# Editing a minibinder against a Tc1-like transposase

The target was a bacterial Tc1-like transposase DDE domain-containing protein.

Target sequence: MIPPNANAEFVCAMEDVLEVYTRPHDPAYPVVCLDEISKQWVAETRVPLPTAPGQPARVDYEYERHGTAHLFMTFEPLTGQRHVTVTDRRTTVDFAQEVKDLLEVRYPQAEKVILVMDHLNTHKPAALYQAFEPAVARGLLERLEIHHTLKHGSWFNRAEIELSLLSRQCLDRRIPDTITLTHEVAAWQQARHADPRPANCAHQRAARELRRLAACTGGQGRGRTEPAGSTPDGLNTGVMTEWLFDATTP

Starting binder: MSEFVKKLLDDDFIKELLEKGQITITINGKKYRLILIDKKKSTKEEIKSNREIYEKLAEKYSDNFNVVALIFQARFRSLGNIVEIEEIEEQ

A model of the two together, with the target as the first chain:
């Protein structure tokens, strides 16, 4: 069953990634998508001068590129949890450090993280051995199940979509330096977690219900007595199961 | 669910979303707003040439709504567009 315009390698990779997305939520085995983007920032190189005839306010638009910041996105589709790390470089070591932080800081209690990412050379398991002592790298690798998206299927990497949203909602403007970028990204991340409108994931709907319940003072809408708080294990499992059964009625 | 998948991937439905930028659908009694965030004009030929792969994937996973929704969003992204899906609870 291979589409006419796709080769076997493409179909195999796409079905491998889609199989990962069929898995029910399990906090011991979270599915996390990883992707990266680069952002150049500029500084104004000229003070506006009133003597520029026929070119009003155009003086303020002359900018000089001063550097590039890199953003690592990790996104857990079933919970809606996302994290953006801003770095000065995008080396193999930077990737390895992001993976270590993912496993040790953000998902310390997961037995394995199911990691979906593109097939860049820097995204190889050897990156961990390049950055860390062999025993450390081995321990990190043993906690990973890696699935790659290929060139024409990068759109199944949900982190790519989240980076596109970040770019449109936060980065599509002038940002003068890395410190400002880091603050704007952190604010965007917090706002996205407070407003789960993006994506159709059942956990995004449940996150919105939790926030609505936290603000609710009357008996309006469904689930006015729904639990409030963070995204606990019960939220992830119960909400996802309910959505799946509703969508798959015989 | 097979009929639902066919409707979401129907070229006329795709064109309507691209034209209006927003559409509301009802699935199992729940309302969803589909919002086109990054609009790129797509030709009828581009929409048609893109369809077969995503339809076959959506049919294969048709009993899993979350996966079908991901395939739908991926199709729009492959056309240079971003679609957000949000549940609405208003009357």
């Amino acid at each position: 069953m291979i589409p006419p315009n796709a080769n076997a390698e493409f179909v195999c990779a796409m079905e491998d990634v889609l199989e990962v997305y069929t898995r029910p939520h399990d906090p011991a085995y979270p599915v996390v998508c990883l992707d990266e983007i680069s952002k150049q920032w500029v500084a104004e190189t000229r003070v506006p001068l009133p003597t520029a005839p026929g070119q009003p306010a155009r003086v303020d638009y002359e900018y000089e590129r001063h550097g590039t910041a890199h953003l690592f996105m990790t996104f857990e589709p079933l919970t809606g949890q996302r994290h953006v790390t801003v770095t000065d470089r995008r080396t193999t070591v930077d990737f390895a450090q992001e993976v270590k932080d993912l496993l040790e800081v953000r998902y310390p209690q997961a037995e394995k993280v199911i990691l979906v990412m593109d097939h860049l050379n820097t995204h190889k398991p050897a990156a961990l051995y390049q950055a860390f002592e062999p025993a450390v790298a081995r321990g990190l690798l043993e906690r990973l199940e890696i699935h790659h998206t290929l060139k024409h299927g990068s759109w199944f990497n949900r982190a790519e979509i989240e980076l596109s949203l970040l770019s449109r909602q936060c980065l599509d403007r002038r940002i003068p330096d890395t410190i400002t970028l880091t603050h704007e990204v952190a604010a965007w991340q917090q706002a996205r977690h407070a407003d789960p409108r993006p994506a159709n994931c059942a956990h995004q709907r449940a996150a919105r219900e939790l926030r609505r319940l936290a603000a609710c003072t009357g008996g309006q809408g469904r689930g006015r007595t729904e639990p409030a708080g963070s995204t606990p294990d019960g939220l992830n499992t119960g909400v996802m199961t309910e959505w799946l059964f509703d969508a798959t009625t015989p | 669910m097979s009929e639902f998948v066919k409707k979401l991937l129907d070229d006329d439905f795709i064109k309507e979303l691209l034209e209006k930028g927003q559409i509301t659908i009802t699935i199992n009694g729940k309302k969803y707003r589909l919002i086109l965030i990054d609009k790129k004009k797509s030709t009828k030929e581009e929409i048609k040439s893109n369809r077969e792969i995503y339809e076959k994937l959506a049919e294969k996973y048709s009993d899993n709504f979350n996966v079908v929704a991901l395939i739908f969003q991926a199709r729009f992204r492959s056309l240079g567009n971003i679609v957000e899906i949000e549940e609405i609870e208003e009357q």

All structures and outcomes were computed rather than measured, with each effect judged from a model's rating of the predicted interface.

## Round 1

The binder edits were isoleucine 53 to leucine, tyrosine 61 to histidine and asparagine 64 to tyrosine. Ile53 had rested against target Pro3, Tyr61 against target Leu18 and Thr22, and Asn64 had grazed that threonine. Predicted binding deteriorated, and the starting design was retained. The variant could not be placed reliably. A smaller, more polar ring at 61 may have covered Leu18 poorly, but the edits were not separated.

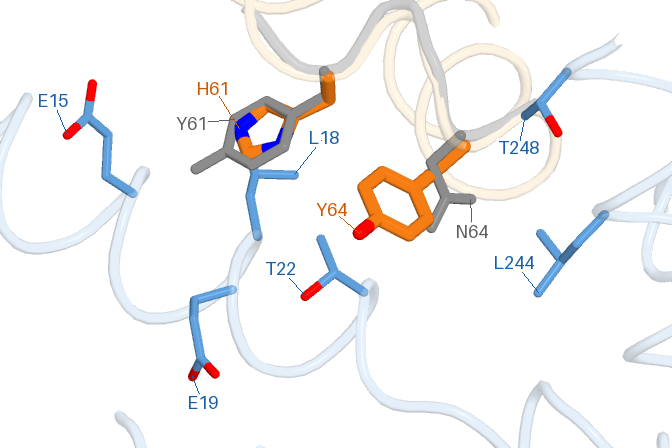
Tyrosine 61 to histidine and asparagine 64 to tyrosine, overlaid on the earlier pose near target Leu18 and Thr22, with old side chains gray, new ones orange and target residues blue. The close-ups each come from a single predicted structure, whose polar contacts are dashed; the text counts only contacts that most of the models share.

## Round 2

This round combined tyrosine 32 to leucine, tyrosine 54 to leucine and arginine 77 to lysine. Tyr32 had brushed target Arg205 and Trp243, and Tyr54 had met target Phe156. Arg77 had lain against target Trp155, forming a salt bridge with Glu160 and a hydrogen bond with Ser164. Once the edits were made, the modelled interaction was undermined, and they were dropped. No dependable pose emerged. One possible cause was that lysine lacks arginine's flat guanidinium group, which can engage several partners at once.

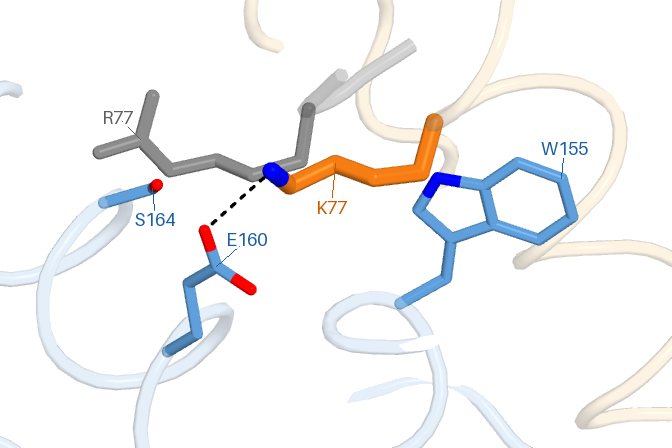
Arginine 77 to lysine, beside target Trp155, Glu160 and Ser164.

## Round 3

Next came tyrosine 32 to phenylalanine, leucine 57 to methionine and arginine 77 to isoleucine. Leu57 had touched target Leu18, while the other two had the contacts just described. The combination appeared to compromise predicted binding and was discarded. Its placement was uncertain, but isoleucine could supply neither of arginine's polar bonds. Rounds 2 and 3 thus cast suspicion on replacing Arg77, although both also altered Tyr32.

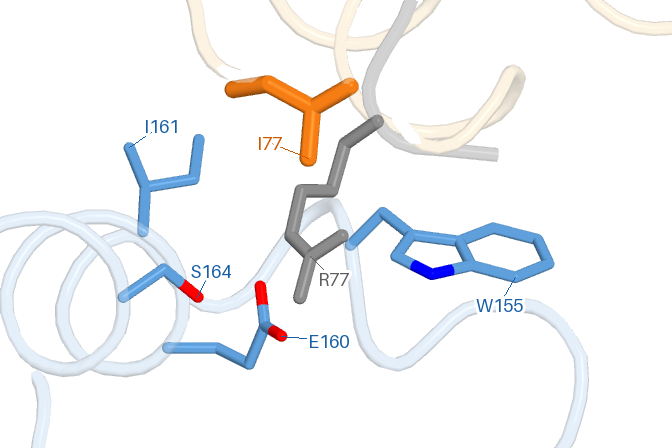
Arginine 77 to isoleucine, overlaid on the earlier pose near target Trp155, Glu160 and Ser164.

## Round 4

Lysine 39 to glutamate reversed the charge of a binder loop residue with no lasting target contact. Predicted binding held steady, and the edit was not kept. The pose shifted, but glutamate found no partner either, which probably explained the indifference.

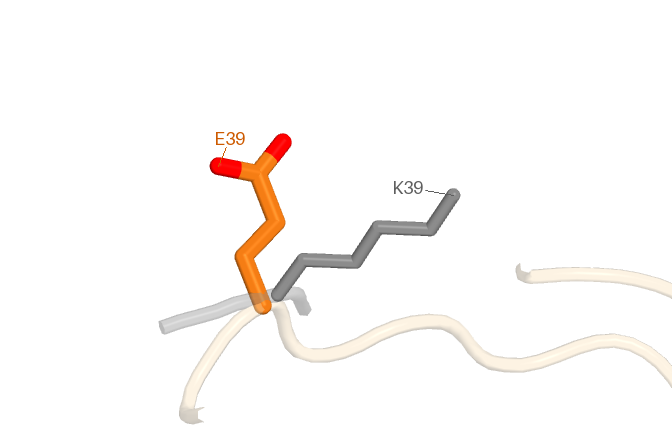
Lysine 39 to glutamate, with no target residue close enough to draw.

## Round 5

The edits were isoleucine 37 to tyrosine, isoleucine 53 to phenylalanine and glutamate 86 to glutamine. Ile37 had leaned on target Leu165 and Ile53 on target Pro3, while Glu86 had no regular partner. With these changes, the computed interaction was strengthened, and the variant became the best design so far.

Tyr37 kept its hold on Leu165 and added a hydrogen bond to target Gln169. Phe53 reached target Met14 as well as Pro3, and Gln86 remained unengaged. As the pose moved, binder Leu57 took over from Tyr54 against target Phe156. The larger aromatic side chains plausibly filled the interface better, though no edit could be credited alone.

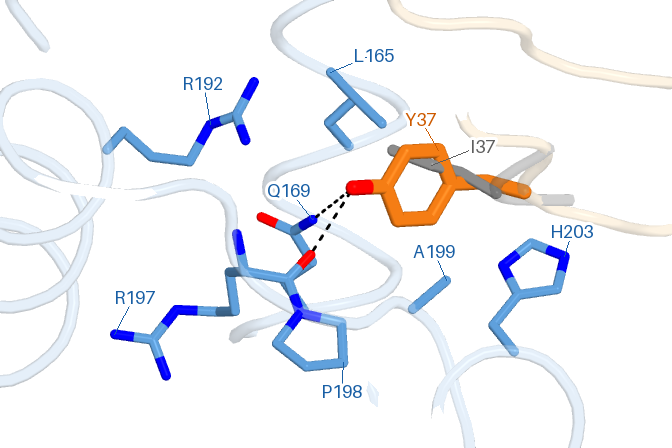
Isoleucine 37 to tyrosine, overlaid in the new pose near target Leu165, Gln169 and Arg192.

## Round 6

Glutamate 16 to glycine removed a side chain in the binder's second helix that had no consistent target contact. The edit appeared neutral in the prediction and was set aside. Although the pose changed, glycine was equally uninvolved, and its usual cost to a helix did not show in the outcome.

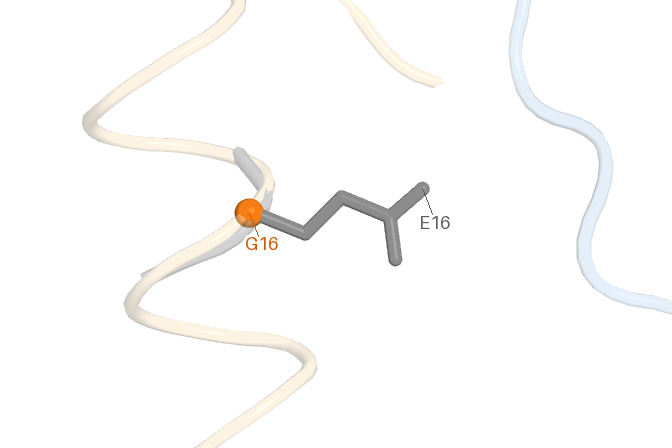
Glutamate 16 to glycine, overlaid in the new pose with no target residue nearby.

## Round 7

Tyrosine 61 to aspartate replaced the binder ring lying across target Leu18 and Thr22. Predicted binding deteriorated sharply against the best design so far, so tyrosine stayed. The model found no convincing pose. A short, charged side chain was probably ill suited to this largely nonpolar helical patch, a reading also consistent with the polar histidine in round 1.

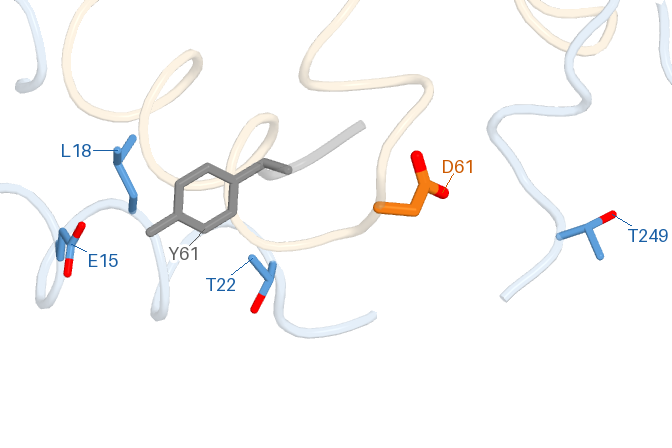
Tyrosine 61 to aspartate, overlaid on the earlier pose near target Glu15, Leu18 and Thr22.

## Round 8

This round changed methionine 1 to phenylalanine, isoleucine 27 to methionine and leucine 36 to phenylalanine. Of these binder residues, only Ile27 had reached the target, skimming its Phe245. After the edits, the modelled interaction was preserved, and none was adopted. The new side chains made no stable target contacts, and a shift took binder Glu84 off target Leu165. Both lost contacts seemed dispensable.

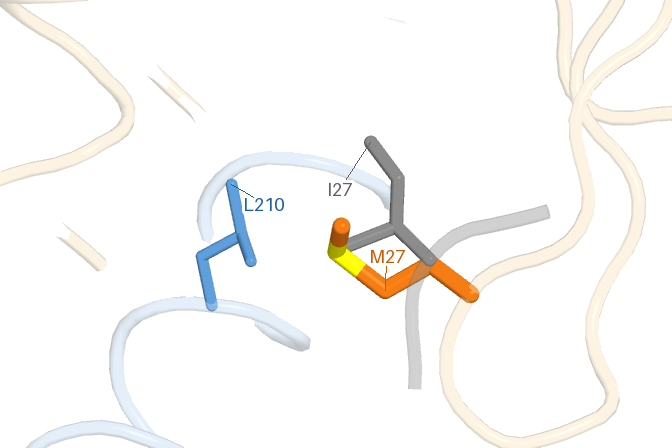
Isoleucine 27 to methionine, overlaid in the new pose near target Leu210.

## Round 9

Leucine 70 to isoleucine altered a residue in the binder's fourth helix that had nestled against target Tyr21, Phe156 and Arg158. The edit appeared to boost predicted binding and was carried forward. Ile70 retained Tyr21 and Arg158 but gave up Phe156, and the adjusted pose brought binder Gln73 against Arg158. Because the two side chains are isomers, the gain probably came from shape, with branching nearer the backbone letting the helix settle differently.

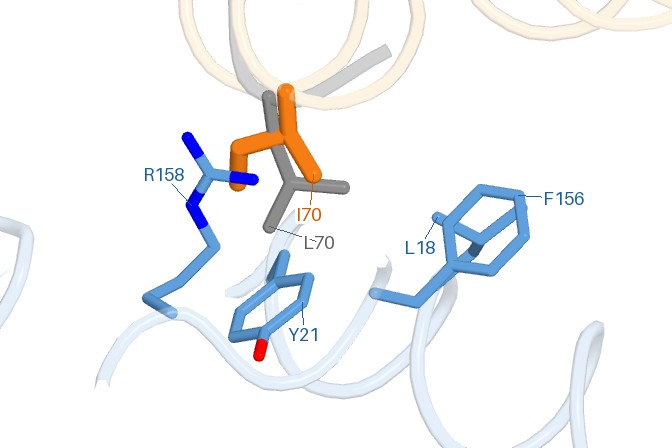
Leucine 70 to isoleucine, among target Leu18, Tyr21, Phe156 and Arg158.

## Round 10

Lysine 39 to glutamate was tried on the updated binder, where the lysine still lacked a target partner. Computed binding stayed level with the best design so far, which was retained. In a shifted pose, Glu39 just reached target Arg168, while binder Asp38 lost its salt bridge to that arginine. The two changes may have cancelled, or both may have mattered little.

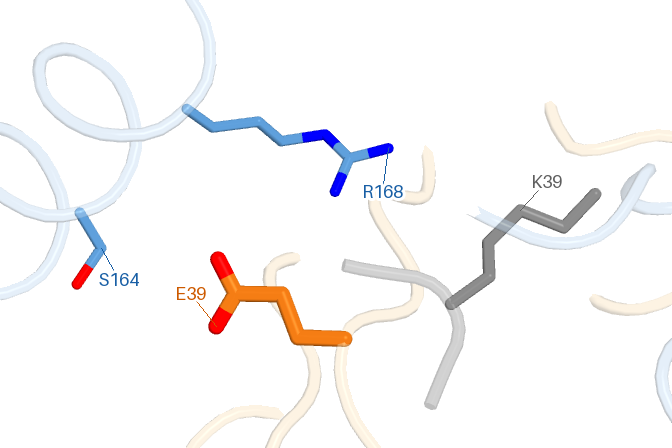
Lysine 39 to glutamate, overlaid in the new pose near target Ser164 and Arg168.

## Round 11

Leucine 18 to phenylalanine changed the binder's own Leu18, which had no persistent target contact. Once it was made, the predicted interaction remained much as before, and the edit was left out. Phe18 stayed off the interface, although a shift brought binder Phe13 onto target Trp243, apparently to little benefit.

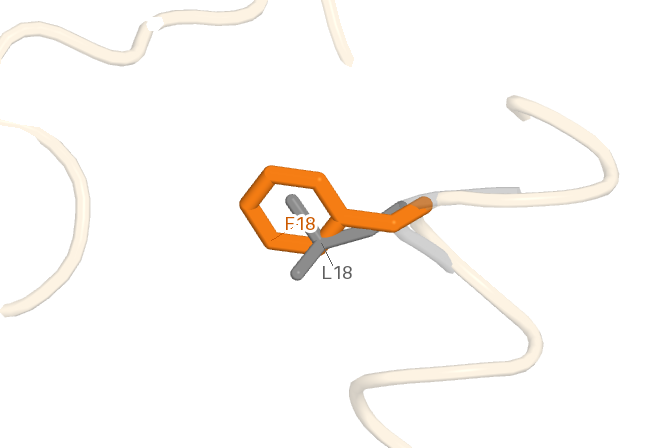
Binder leucine 18 to phenylalanine, overlaid in the new pose with no target residue in range.

## Round 12

The edits were leucine 8 to tyrosine, lysine 30 to histidine and glutamate 84 to leucine. At this stage only Glu84 engaged the target, touching its Leu165 and forming a salt bridge with its Arg192. The set appeared to weaken modelled binding and was rejected. The pose moved, and none of the new residues held a target contact. Losing the salt bridge was the likeliest cause, since the Leu165 contact had gone harmlessly in round 8, but the other edits could have contributed.

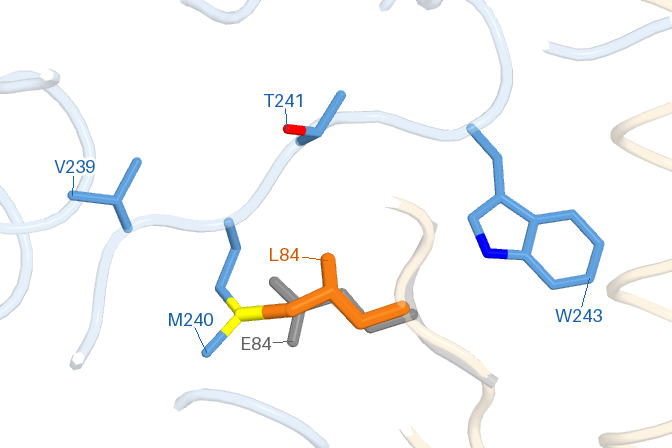
Glutamate 84 to leucine, overlaid in the new pose near target Val239, Met240 and Trp243.

## Round 13

Aspartate 38 to isoleucine replaced the binder residue that lay against target Arg168 and paired with its charge. Predicted binding held steady, and aspartate was kept. Ile38 still touched the arginine, without a salt bridge, and in the altered pose binder Tyr37 lost its hydrogen bond to target Gln169. These polar links seemed to add little, perhaps because water competed for them.

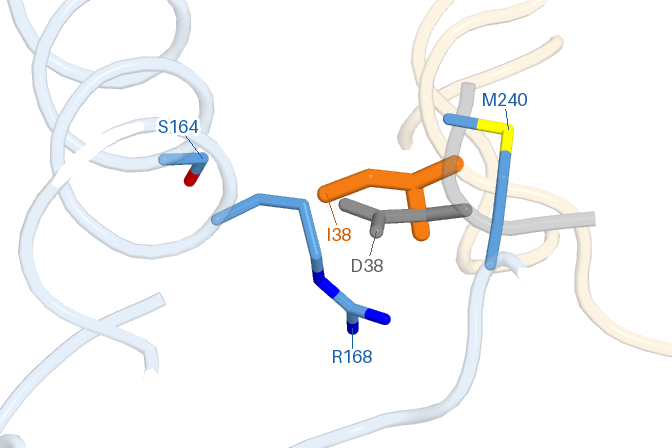
Aspartate 38 to isoleucine, overlaid in the new pose near target Ser164, Arg168 and Met240.

## Round 14

Leucine 9 to phenylalanine enlarged a residue in the binder's first helix that had no sustained target contact. With this edit, the computed interaction was strengthened, and the change was kept. Phe9 did not engage the target either. The pose shifted so that binder Ile71 met target Leu18, while binder Tyr37 lost its hydrogen bond to target Gln169 and binder Gln73 its packing against target Arg158. Repacking within the binder was conceivable, but the contacts did not clearly explain the gain.

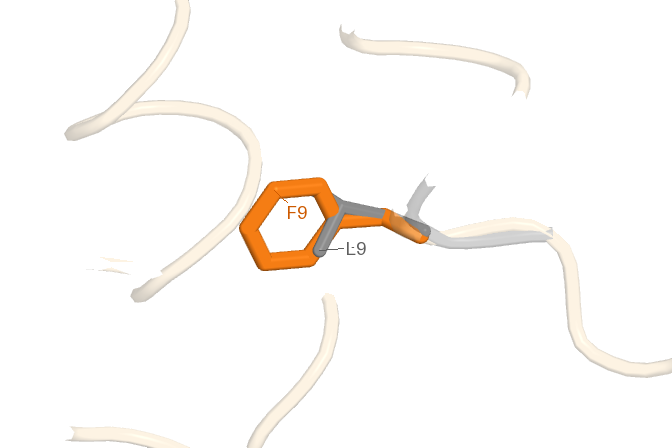
Leucine 9 to phenylalanine, overlaid in the new pose with no target residue nearby.

## What the predictions favored

The best design overall came from round 14 and carried Phe9, Tyr37, Phe53, Ile70 and Gln86. Its predicted binding was far better than that of the starting design.

Final binder: MSEFVKKLFDDDFIKELLEKGQITITINGKKYRLILYDKKKSTKEEIKSNREFYEKLAEKYSDNFNVVAIIFQARFRSLGNIVEIQEIEEQ

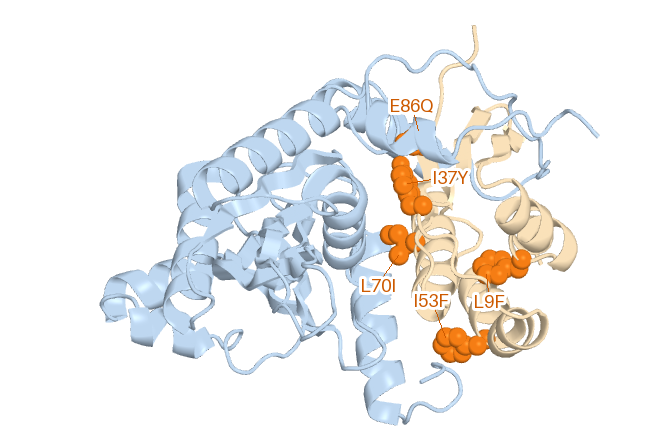
The final complex, with the target pale blue, the binder pale orange and side chains that differ from the start as orange spheres.

The predictions favored a largely nonpolar face on the binder's third and fourth helices. It placed aromatic Phe53 on target Pro3 and Met14, Tyr61 on target Leu18 and Thr22, and branched Ile70 on target Tyr21 and Arg158. Binder Leu57, Val67 and Ile71 extended this surface, while the small Ala74 and Ser78 sat against target Trp155.

Charge pairing appeared most useful between binder Arg77 and target Glu160, and between binder Glu84 and target Arg192, though both inferences rested on combined edits. The salt bridge from binder Asp38 seemed replaceable, and edits away from the interface were mostly neutral, with Phe9 the exception. The predictions argued most clearly against a short acidic residue at binder position 61, and more tentatively against giving up Arg77 or Glu84.